The target was phosphoglycolate phosphatase from Acidobacteriota.

Target sequence: MAGSDTSQLCRDADAFIFDIDGTLLNTHDLVHYRALNLAMREAYGVDTTIDGVPYHGMTDLSILRASVALAGVTGLEFEAKLPEALGVVRREVEQNSATLDPKVCDGIPETLEKLQRKGKLLGVASGNLETVGWHKVAAAGLRSFFSFGFFSDHSERRADIFRNAVREVKQRCGSEARVCFVGDTPADIEAARESGANIVSVCSGTYKREELMAFAPDLCLKSCMELQEWL

Starting minibinder sequence: MSEEKLKKLEELEKKGIEAARAGDKAAAHKYFLDYAEVLGGEEAKKIIKKYLGAIEAIVQMYPEMFEIAIKHYLKQ

This is the structural model for those sequences.
């Protein structure tokens, strides 16, 4: 009966998987930004910033690849130095983790608590590197809500990250388990679609409702305050 | 913007995405430049020419970001 109303599939999902930046929280610090820029300089000799690419919605790996491509770094050169670059990002975020300044998005604690009471499995799927993502989530006081997370350490494409999360849910809840992602970018919408899952889009990041609706999410809400009311 | 112009932009976007995902760099770059020319003429084409590699890298991983990437660089 849910054929034309895919938003109901979100409500009935067995698991809810959240993006971090723009969805759970927004950081008001430059820790991650500076770490990525430093990795470009130290590993690739590229002395510029990630502002050269439209990085919202991209994974850490894809941000690095596209950014250094502007300076002529080839794909072969990129791959050769990638372990060093990722090491720089992890080191810099770890060393500066006490200065992370995450602001929890509206309605997130209420949503996560409500989903827990409903017996839903909760996870994270993010373009951050794993240590970066968990430092942000922990600094926001949200770590204990999540049973698992998937990140960009071994997956440059967001769709691969989301597919791994779906696989984990099916392993935990059965092959028929349904997944609803919660995200704030067009890349989240496409990644959910490619992984065979549903998505609730929220406007708590950088994209406006009209921009998100162009990519046909199953539901588009101003924030998780509306989501917790809808659930 | 005219309906004909919008249709042309949609066609070029589709072809550009297909070429980039297929690894056909020459075709992808041609479609990116054609798209820019339809959108903003020779001036837009000159700007986009500087960023073909980055646009290709982005579109290969995020085909949904085609328009976002083009508009990002046209602001430069």
């Amino acid at each position: 009966m849910a054929g034309s109303d895919t938003s109901q599939l979100c409500r009935d999902a067995d698991a809810f998987i959240f993006d971090i930046d723009g969805t759970l929280l927004n950081t008001h610090d430059l820790v991650h930004y500076r770490a990525l820029n430093l990795a470009m300089r130290e590993a690739y000799g590229v002395d510029t910033t990630i502002d050269g690419v439209p990085y919202h919605g991209m994974t850490d790996l894809s941000i690095l690849r596209a950014s250094v491509a502007l300076a002529g770094v080839t794909g072969l050169e990129f791959e050769a130095k990638l372990p060093e670059a990722l090491g720089v990002v992890r080191r810099e975020v770890e060393q500066n983790s006490a200065t992370l300044d995450p602001k929890v998005c509206d309605g997130i604690p209420e949503t996560l608590e409500k989903l827990q009471r409903k017996g839903k499995l909760l996870g994270v799927a993010s373009g951050n590197l794993e240590t970066v993502g968990w430092h942000k989530v922990a600094a926001a006081g949200l770590r204990s809500f999540f049973s698992f997370g998937f990140f960009s350490d071994h997956s440059e494409r967001r769709a691969d990250i989301f597919r791994n999360a779906v696989r984990e849910v099916k392993q935990r809840c059965g092959s028929e388990a349904r997944v609803c992602f919660v995200g704030d970018t067009p890349a989240d919408i496409e990644a959910a679609r490619e992984s065979g899952a549903n998505i609730v889009s929220v406007c708590s990041g950088t994209y406006k409702r009209e921009e998100l609706m162009a990519f046909a999410p199953d539901l588009c809400l101003k924030s998780c305050m509306e989501l917790q009311e809808w659930l | 913007m005219s309906e004909e112009k919008l249709k042309k932009l949609e066609e070029l976007e589709k072809k550009g995405i297909e070429a980039a995902r297929a690894g056909d760099k020459a075709a992808a770059h041609k479609y990116f430049l054609d798209y820019a020319e339809v959108l903003g003429g020779e001036e837009a084409k000159k700007i986009i020419k500087k960023y073909l590699g980055a646009i290709e890298a982005i579109v290969q991983m995020y085909p949904e970001m085609f328009e976002i990437a083009i508009k990002h660089y046209l602001k430069q």

All structures and binding effects here were computed, and confirming them would take experiments.

## Design 1: A54V/M65E

The binder bearing A54V/M65E was predicted to stick to the target far worse than the starting parent sequence. Binder A54, in helix 3, had rested against target L70, and M65, in a loop, against target P54 and M58. No reliable pose emerged. A charge beside those nonpolar side chains was a plausible cost, though the branched valine could also have contributed.

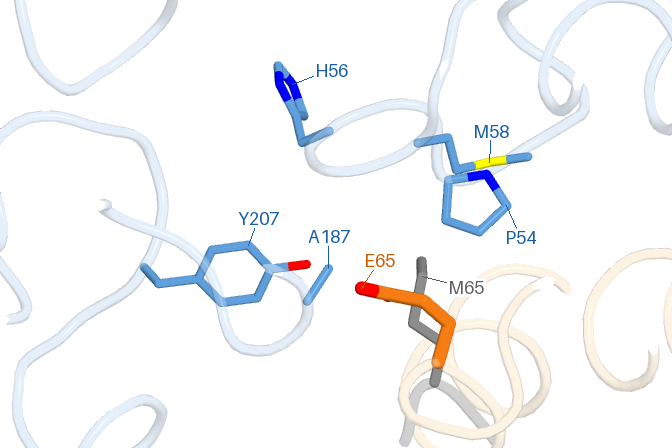
M65E near target P54, H56 and M58, with the old side chain gray, the new one orange and target residues blue. Only one of the repeated predictions is pictured each time, with dashes for its possible hydrogen bonds; the description keeps to bonds found in a majority of the models.

## Design 2: Y62W/E64L

Variant Y62W/E64L was annotated as strongly affinity-lowering in the prediction. Binder loop residue Y62 had touched target M58, S62 and A187, hydrogen bonding to S62 and the T59 backbone. Binder E64 had lain against target P186, A187, E190 and F215. The variant could not be placed with confidence. Tryptophan may have been too bulky, but its effect was inseparable from the leucine's.

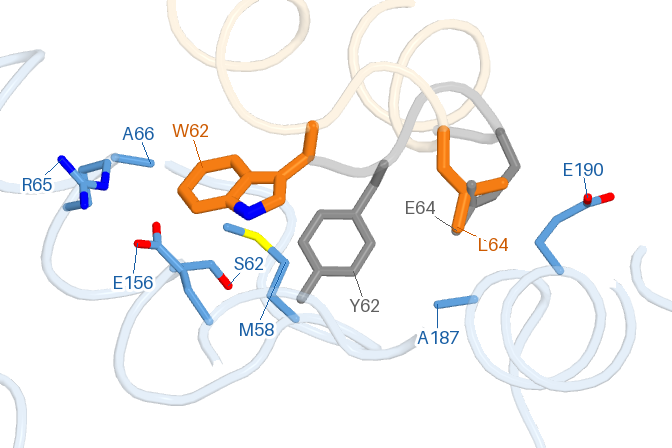
Y62W/E64L with target M58, S62, A187 and E190.

## Design 3: Y62F/E64A

The model said Y62F/E64A left the interface about as strong as before. Binder F62 lost the tyrosine's hydrogen bonds but packed against target M58, T59 and S62. A64 stayed beside target P186, E190 and F215, and its backbone hydrogen bonded to E190, which binder P63 now also touched. Neither the hydroxyl nor the acid seemed essential, although the new contacts may have offset a loss. The parent sequence was kept.

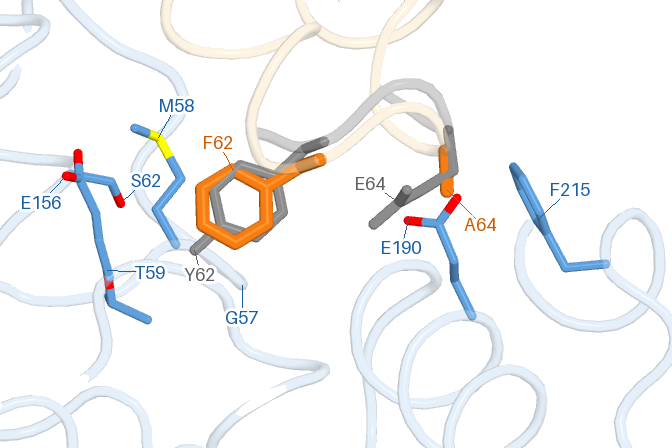
Y62F/E64A with target M58, T59, S62, E190 and F215.

## Design 4: I58V/E64R

The predicted binding verdict on I58V/E64R was much worsened. Binder I58, in helix 3, had nestled among target P54, M58 and A66. Valine removed a carbon from that nonpolar contact, while arginine put a long, positive side chain where binder E64 had met target P186 and F215. With no dependable pose, either swap could have been responsible.

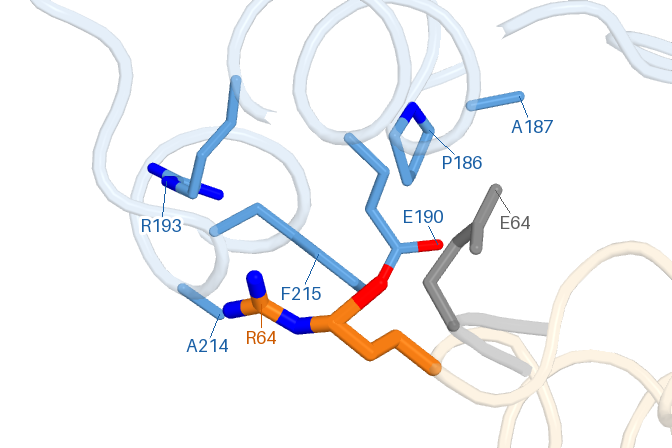
E64R with target P186, E190, R193 and F215.

## Design 5: I58S

The binder bearing I58S was expected to hold the target far more weakly than the parent sequence, and it had no credible pose. This single swap isolated the position. Small, polar serine probably could not fill the space among target P54, M58 and A66, suggesting that the isoleucine was a hydrophobic anchor.

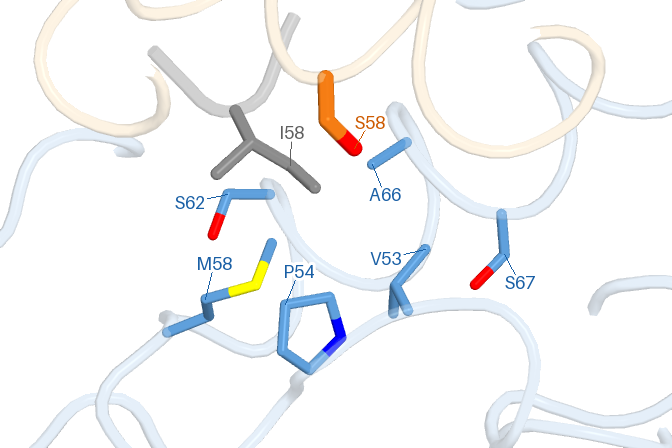
I58S laid onto the earlier design's pose, with target P54, M58 and A66.

## Design 6: I68V/H72G

The prediction marked I68V/H72G as sharply affinity-lowering. In binder helix 4, I68 had contacted target P54 and Y207, while H72 had covered target G52, V53 and P54 and hydrogen bonded to the D51 and G52 backbone. The binding mode became uncertain. Both swaps removed packing surface, and glycine also tends to destabilize helices, so several causes were possible.

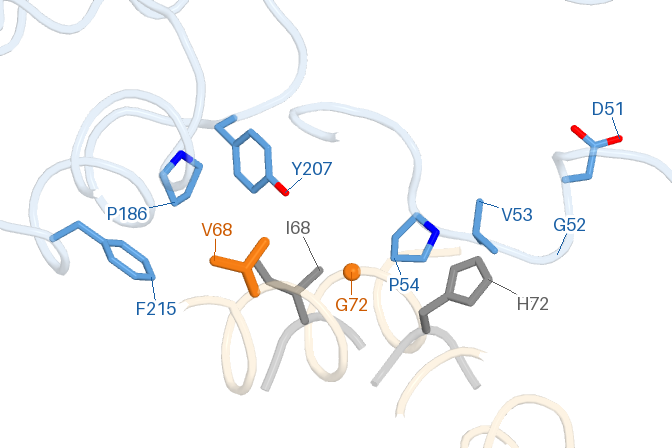
I68V/H72G with target D51, G52, V53, P54 and Y207.

## Design 7: Y73F

According to the model, Y73F strengthened the interface. Binder Y73, in helix 4, had touched target G52 and hydrogen bonded to its backbone. Phenylalanine gave up that bond but reached target V53, P54 and L70 as well as G52. Without its hydroxyl, the ring apparently settled better into this nonpolar patch. The Y73F variant became the parent sequence.

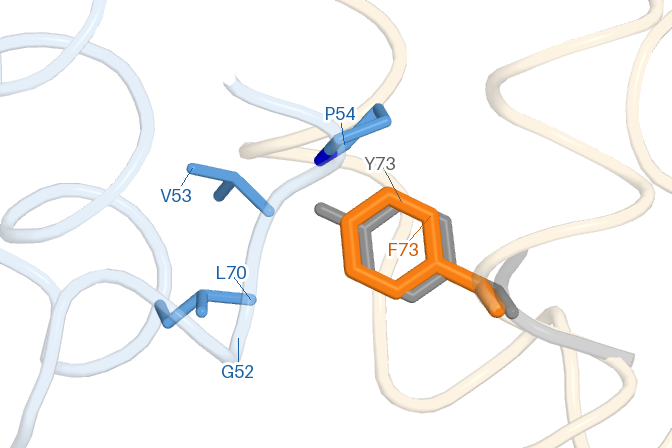
Y73F with target G52, V53, P54 and L70.

## Design 8: I58Y

For I58Y, the computed verdict was a large drop in binding, with no trustworthy pose. Tyrosine was probably too large for the space that isoleucine had occupied among target P54, M58 and A66. Taken with the serine result, this suggested that the site needed a close fit in both size and chemistry.

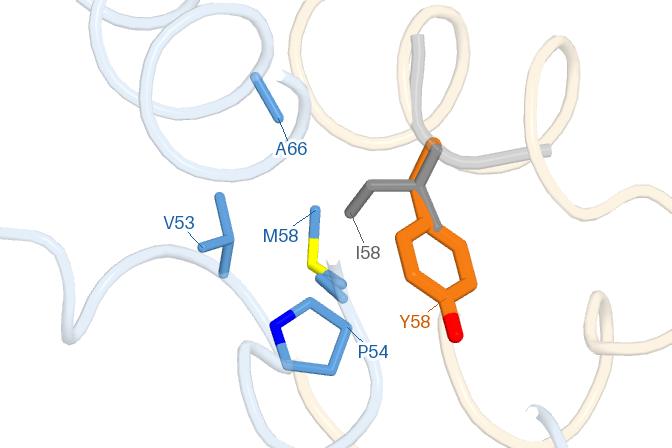
I58Y with target V53, P54, M58 and A66.

## Design 9: M65L/H72Y

The binder bearing M65L/H72Y was predicted to stick less well than the parent sequence. Binder L65 only grazed target M58 and lost methionine's contact with P54. Y72 lay on target V53 and P54 and hydrogen bonded to the D51 and V53 backbone. Binder E64 also lost target P186, and F73 lost target L70. Leucine's shorter reach was a likely cost, though it was not tested alone.

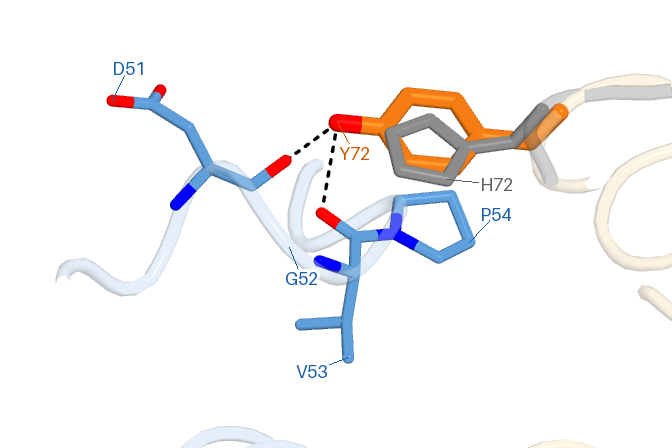
H72Y with target D51, G52, V53 and P54.

## Design 10: Y51V/H72Q

Variant Y51V/H72Q was classed as roughly affinity-preserving in the calculation. Binder V51, in helix 3, kept the tyrosine's contact with target L70. Q72 packed against target V53 and P54 and hydrogen bonded to the D51 and V53 backbone, while binder F73 slipped off V53 and P54. Neither swapped position seemed to require a ring. The parent sequence stayed the same.

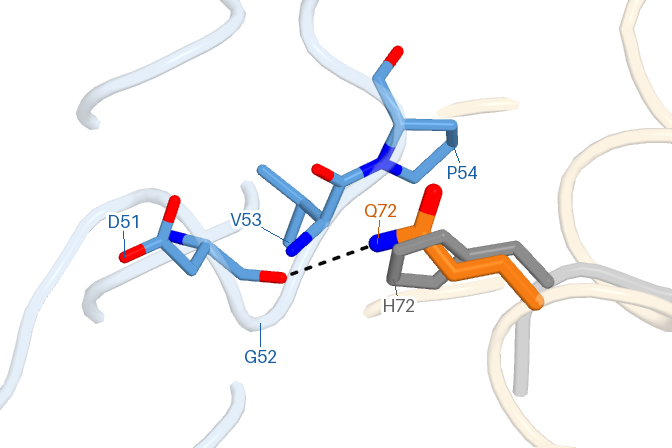
H72Q with target D51, G52, V53 and P54.

## Design 11: M61E/Y62A

The model said M61E/Y62A weakened the interface. Binder M61, in helix 3, had lain against target E156 and R157. Glutamate formed a salt bridge with R157 but also came close to the like charge of E156. Binder A62 made no lasting contact, giving up the tyrosine's packing and its hydrogen bonds, which in this parent reached target T59, S62 and E156. Binder F73 lost target P54 too. The salt bridge apparently could not make up for these costs.

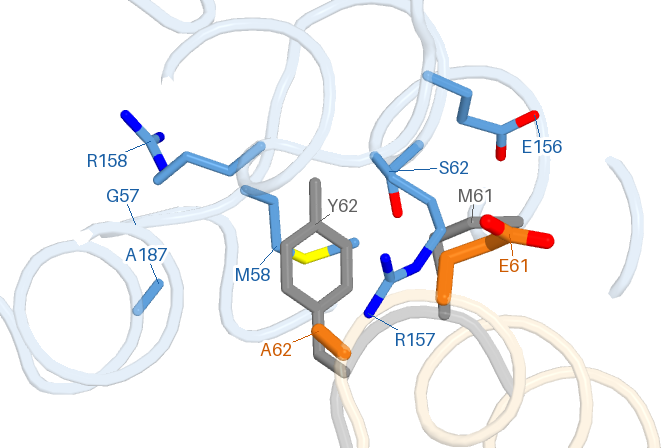
M61E/Y62A with target M58, S62, E156 and R157.

## Design 12: M61R/M65Y

The modelled binding verdict for M61R/M65Y was far worse, and no pose was convincing. Arginine at binder position 61 could have been repelled by target R157, despite the neighboring E156. Tyrosine at binder position 65 put a rigid ring where flexible methionine had fitted against target P54 and M58. The two effects could not be separated.

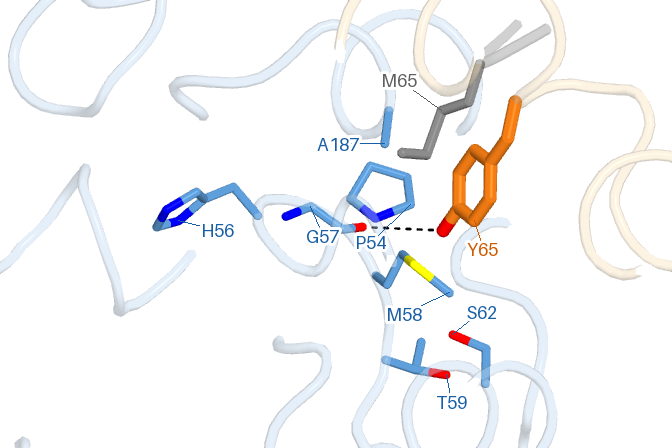
M65Y with target P54, H56, G57 and M58.

## Design 13: Y62L/H72T

The binder bearing Y62L/H72T was computed to bind much more poorly than the parent sequence and could not be reliably positioned. Leucine removed the ring and hydroxyl that had met target M58, T59 and S62. Threonine, short and unfavorable in helices, may not have spanned target G52 to P54 as histidine had. Either or both could have mattered.

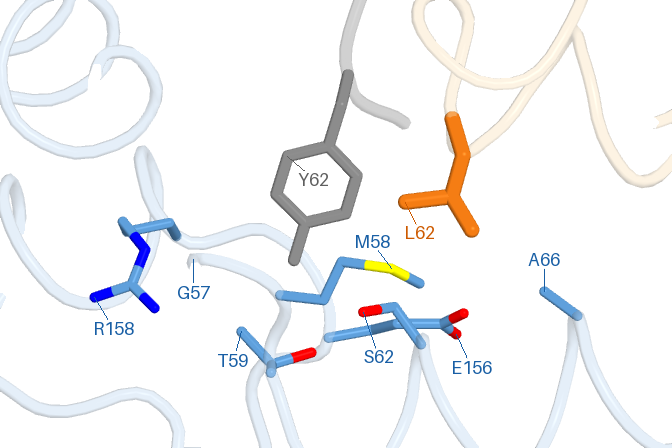
Y62L with target M58, T59, S62 and E156.

## Design 14: I58E/H72F

Variant I58E/H72F was annotated as severely lowering predicted affinity, again without a settled pose. Glutamate put a charge into the nonpolar site at target P54, M58 and A66, and phenylalanine could not make histidine's hydrogen bonds to the target backbone. The earlier single swaps at binder position 58 made I58E the stronger suspect, leaving the effect of H72F unclear.

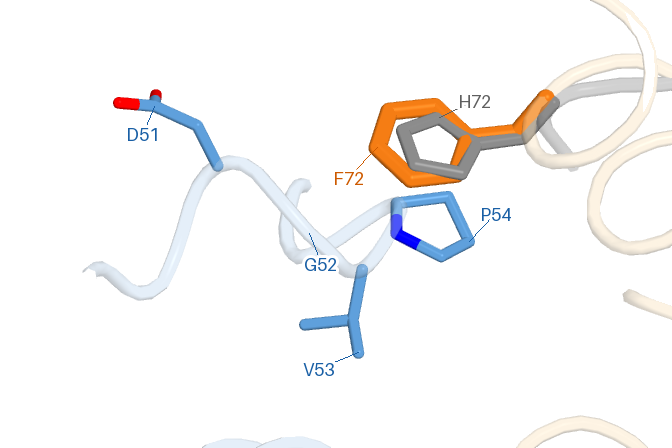
H72F laid onto the earlier design's pose, with target D51, G52, V53 and P54.

## Design 15: M61F/H72Y

In the model, M61F/H72Y made the interface stronger. Binder F61 retained target E156 and R157 and added target R65. An uncharged ring can lie against arginine side chains without repelling a nearby acid, which may have suited this site. Binder Y72 made the same contacts as in design 9, and F73 again lost target L70. The contrast with that design pointed toward M61F as helpful and M65L as harmful, without isolating either. Both swaps entered the parent sequence.

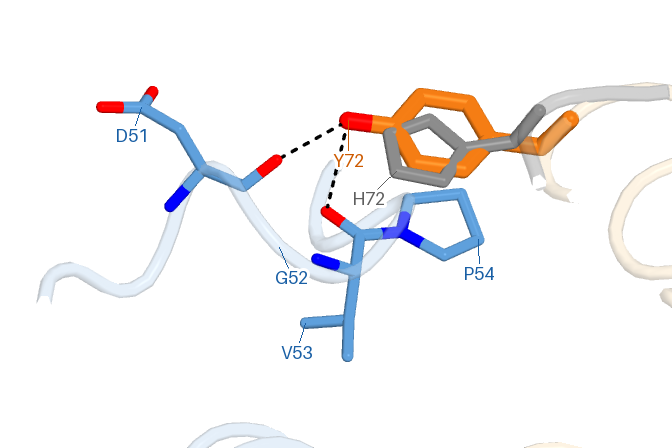
H72Y with target D51, G52, V53 and P54.

## Design 16: Y51K/Y72F

The predicted binding verdict on Y51K/Y72F was improved. Binder K51 only brushed target L70, where tyrosine had packed. F72 lost the hydrogen bonds to the target backbone but covered G52 as well as V53 and P54, while binder F73 lost target P54. These contacts did not clearly explain the gain. The result did suggest that F72 was tolerated and that I58E had been the problem in design 14. Both swaps were carried forward.

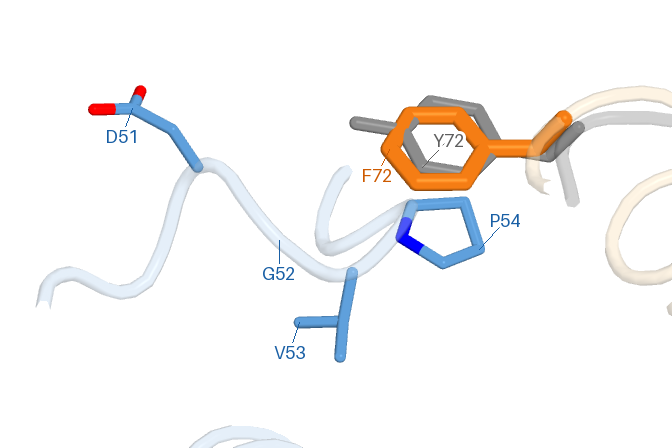
Y72F with target D51, G52, V53 and P54.

## What the predictions favored

The best design was design 16, which carried Y51K/M61F/H72F/Y73F relative to the start. It had a confidently modelled interface and was predicted to bind far better than the starting binder.

Final sequence: MSEEKLKKLEELEKKGIEAARAGDKAAAHKYFLDYAEVLGGEEAKKIIKKKLGAIEAIVQFYPEMFEIAIKFFLKQ

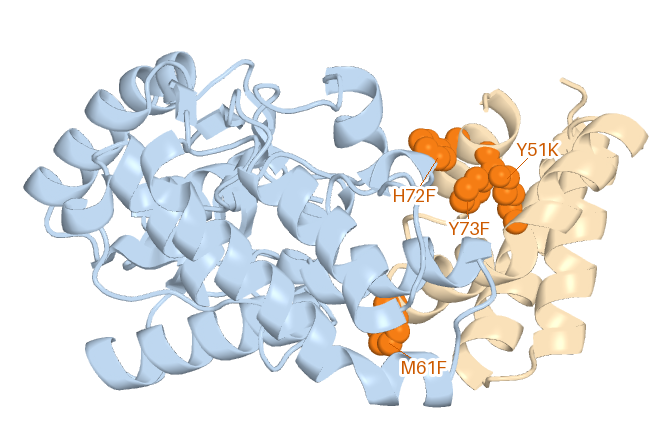
The final complex, with the target pale blue, the binder pale orange and side chains that differ from the start as orange spheres.

The predictions favored a close nonpolar fit around target P54, M58 and A66. Isoleucine at binder position 58 was the clearest requirement, and methionine at 65 was best left alone. Every design that changed either fared worse, although swaps at 65 were never tested singly.

In helix 4, the predictions favored phenylalanine at 73, the only gain traced to a single swap. In the final complex it touched target L70, while binder I68 met target Y207 and F72 covered target G52 to P54. Position 72 also accepted histidine, glutamine and tyrosine, so coverage seemed to matter more than hydrogen bonding. Glycine and threonine there appeared only in designs predicted to bind poorly.

Aromatic rings were favored at binder position 61, with phenylalanine against target R65, E156 and R157, and at 62, with tyrosine or phenylalanine against target M58 and S62. Position 64 accepted glutamate or alanine, and position 51 appeared permissive. The changes to avoid were shrinking, enlarging or charging I58 and, on the weaker evidence of paired swaps, placing a charge at 61 or 65 or putting alanine, leucine or tryptophan at 62.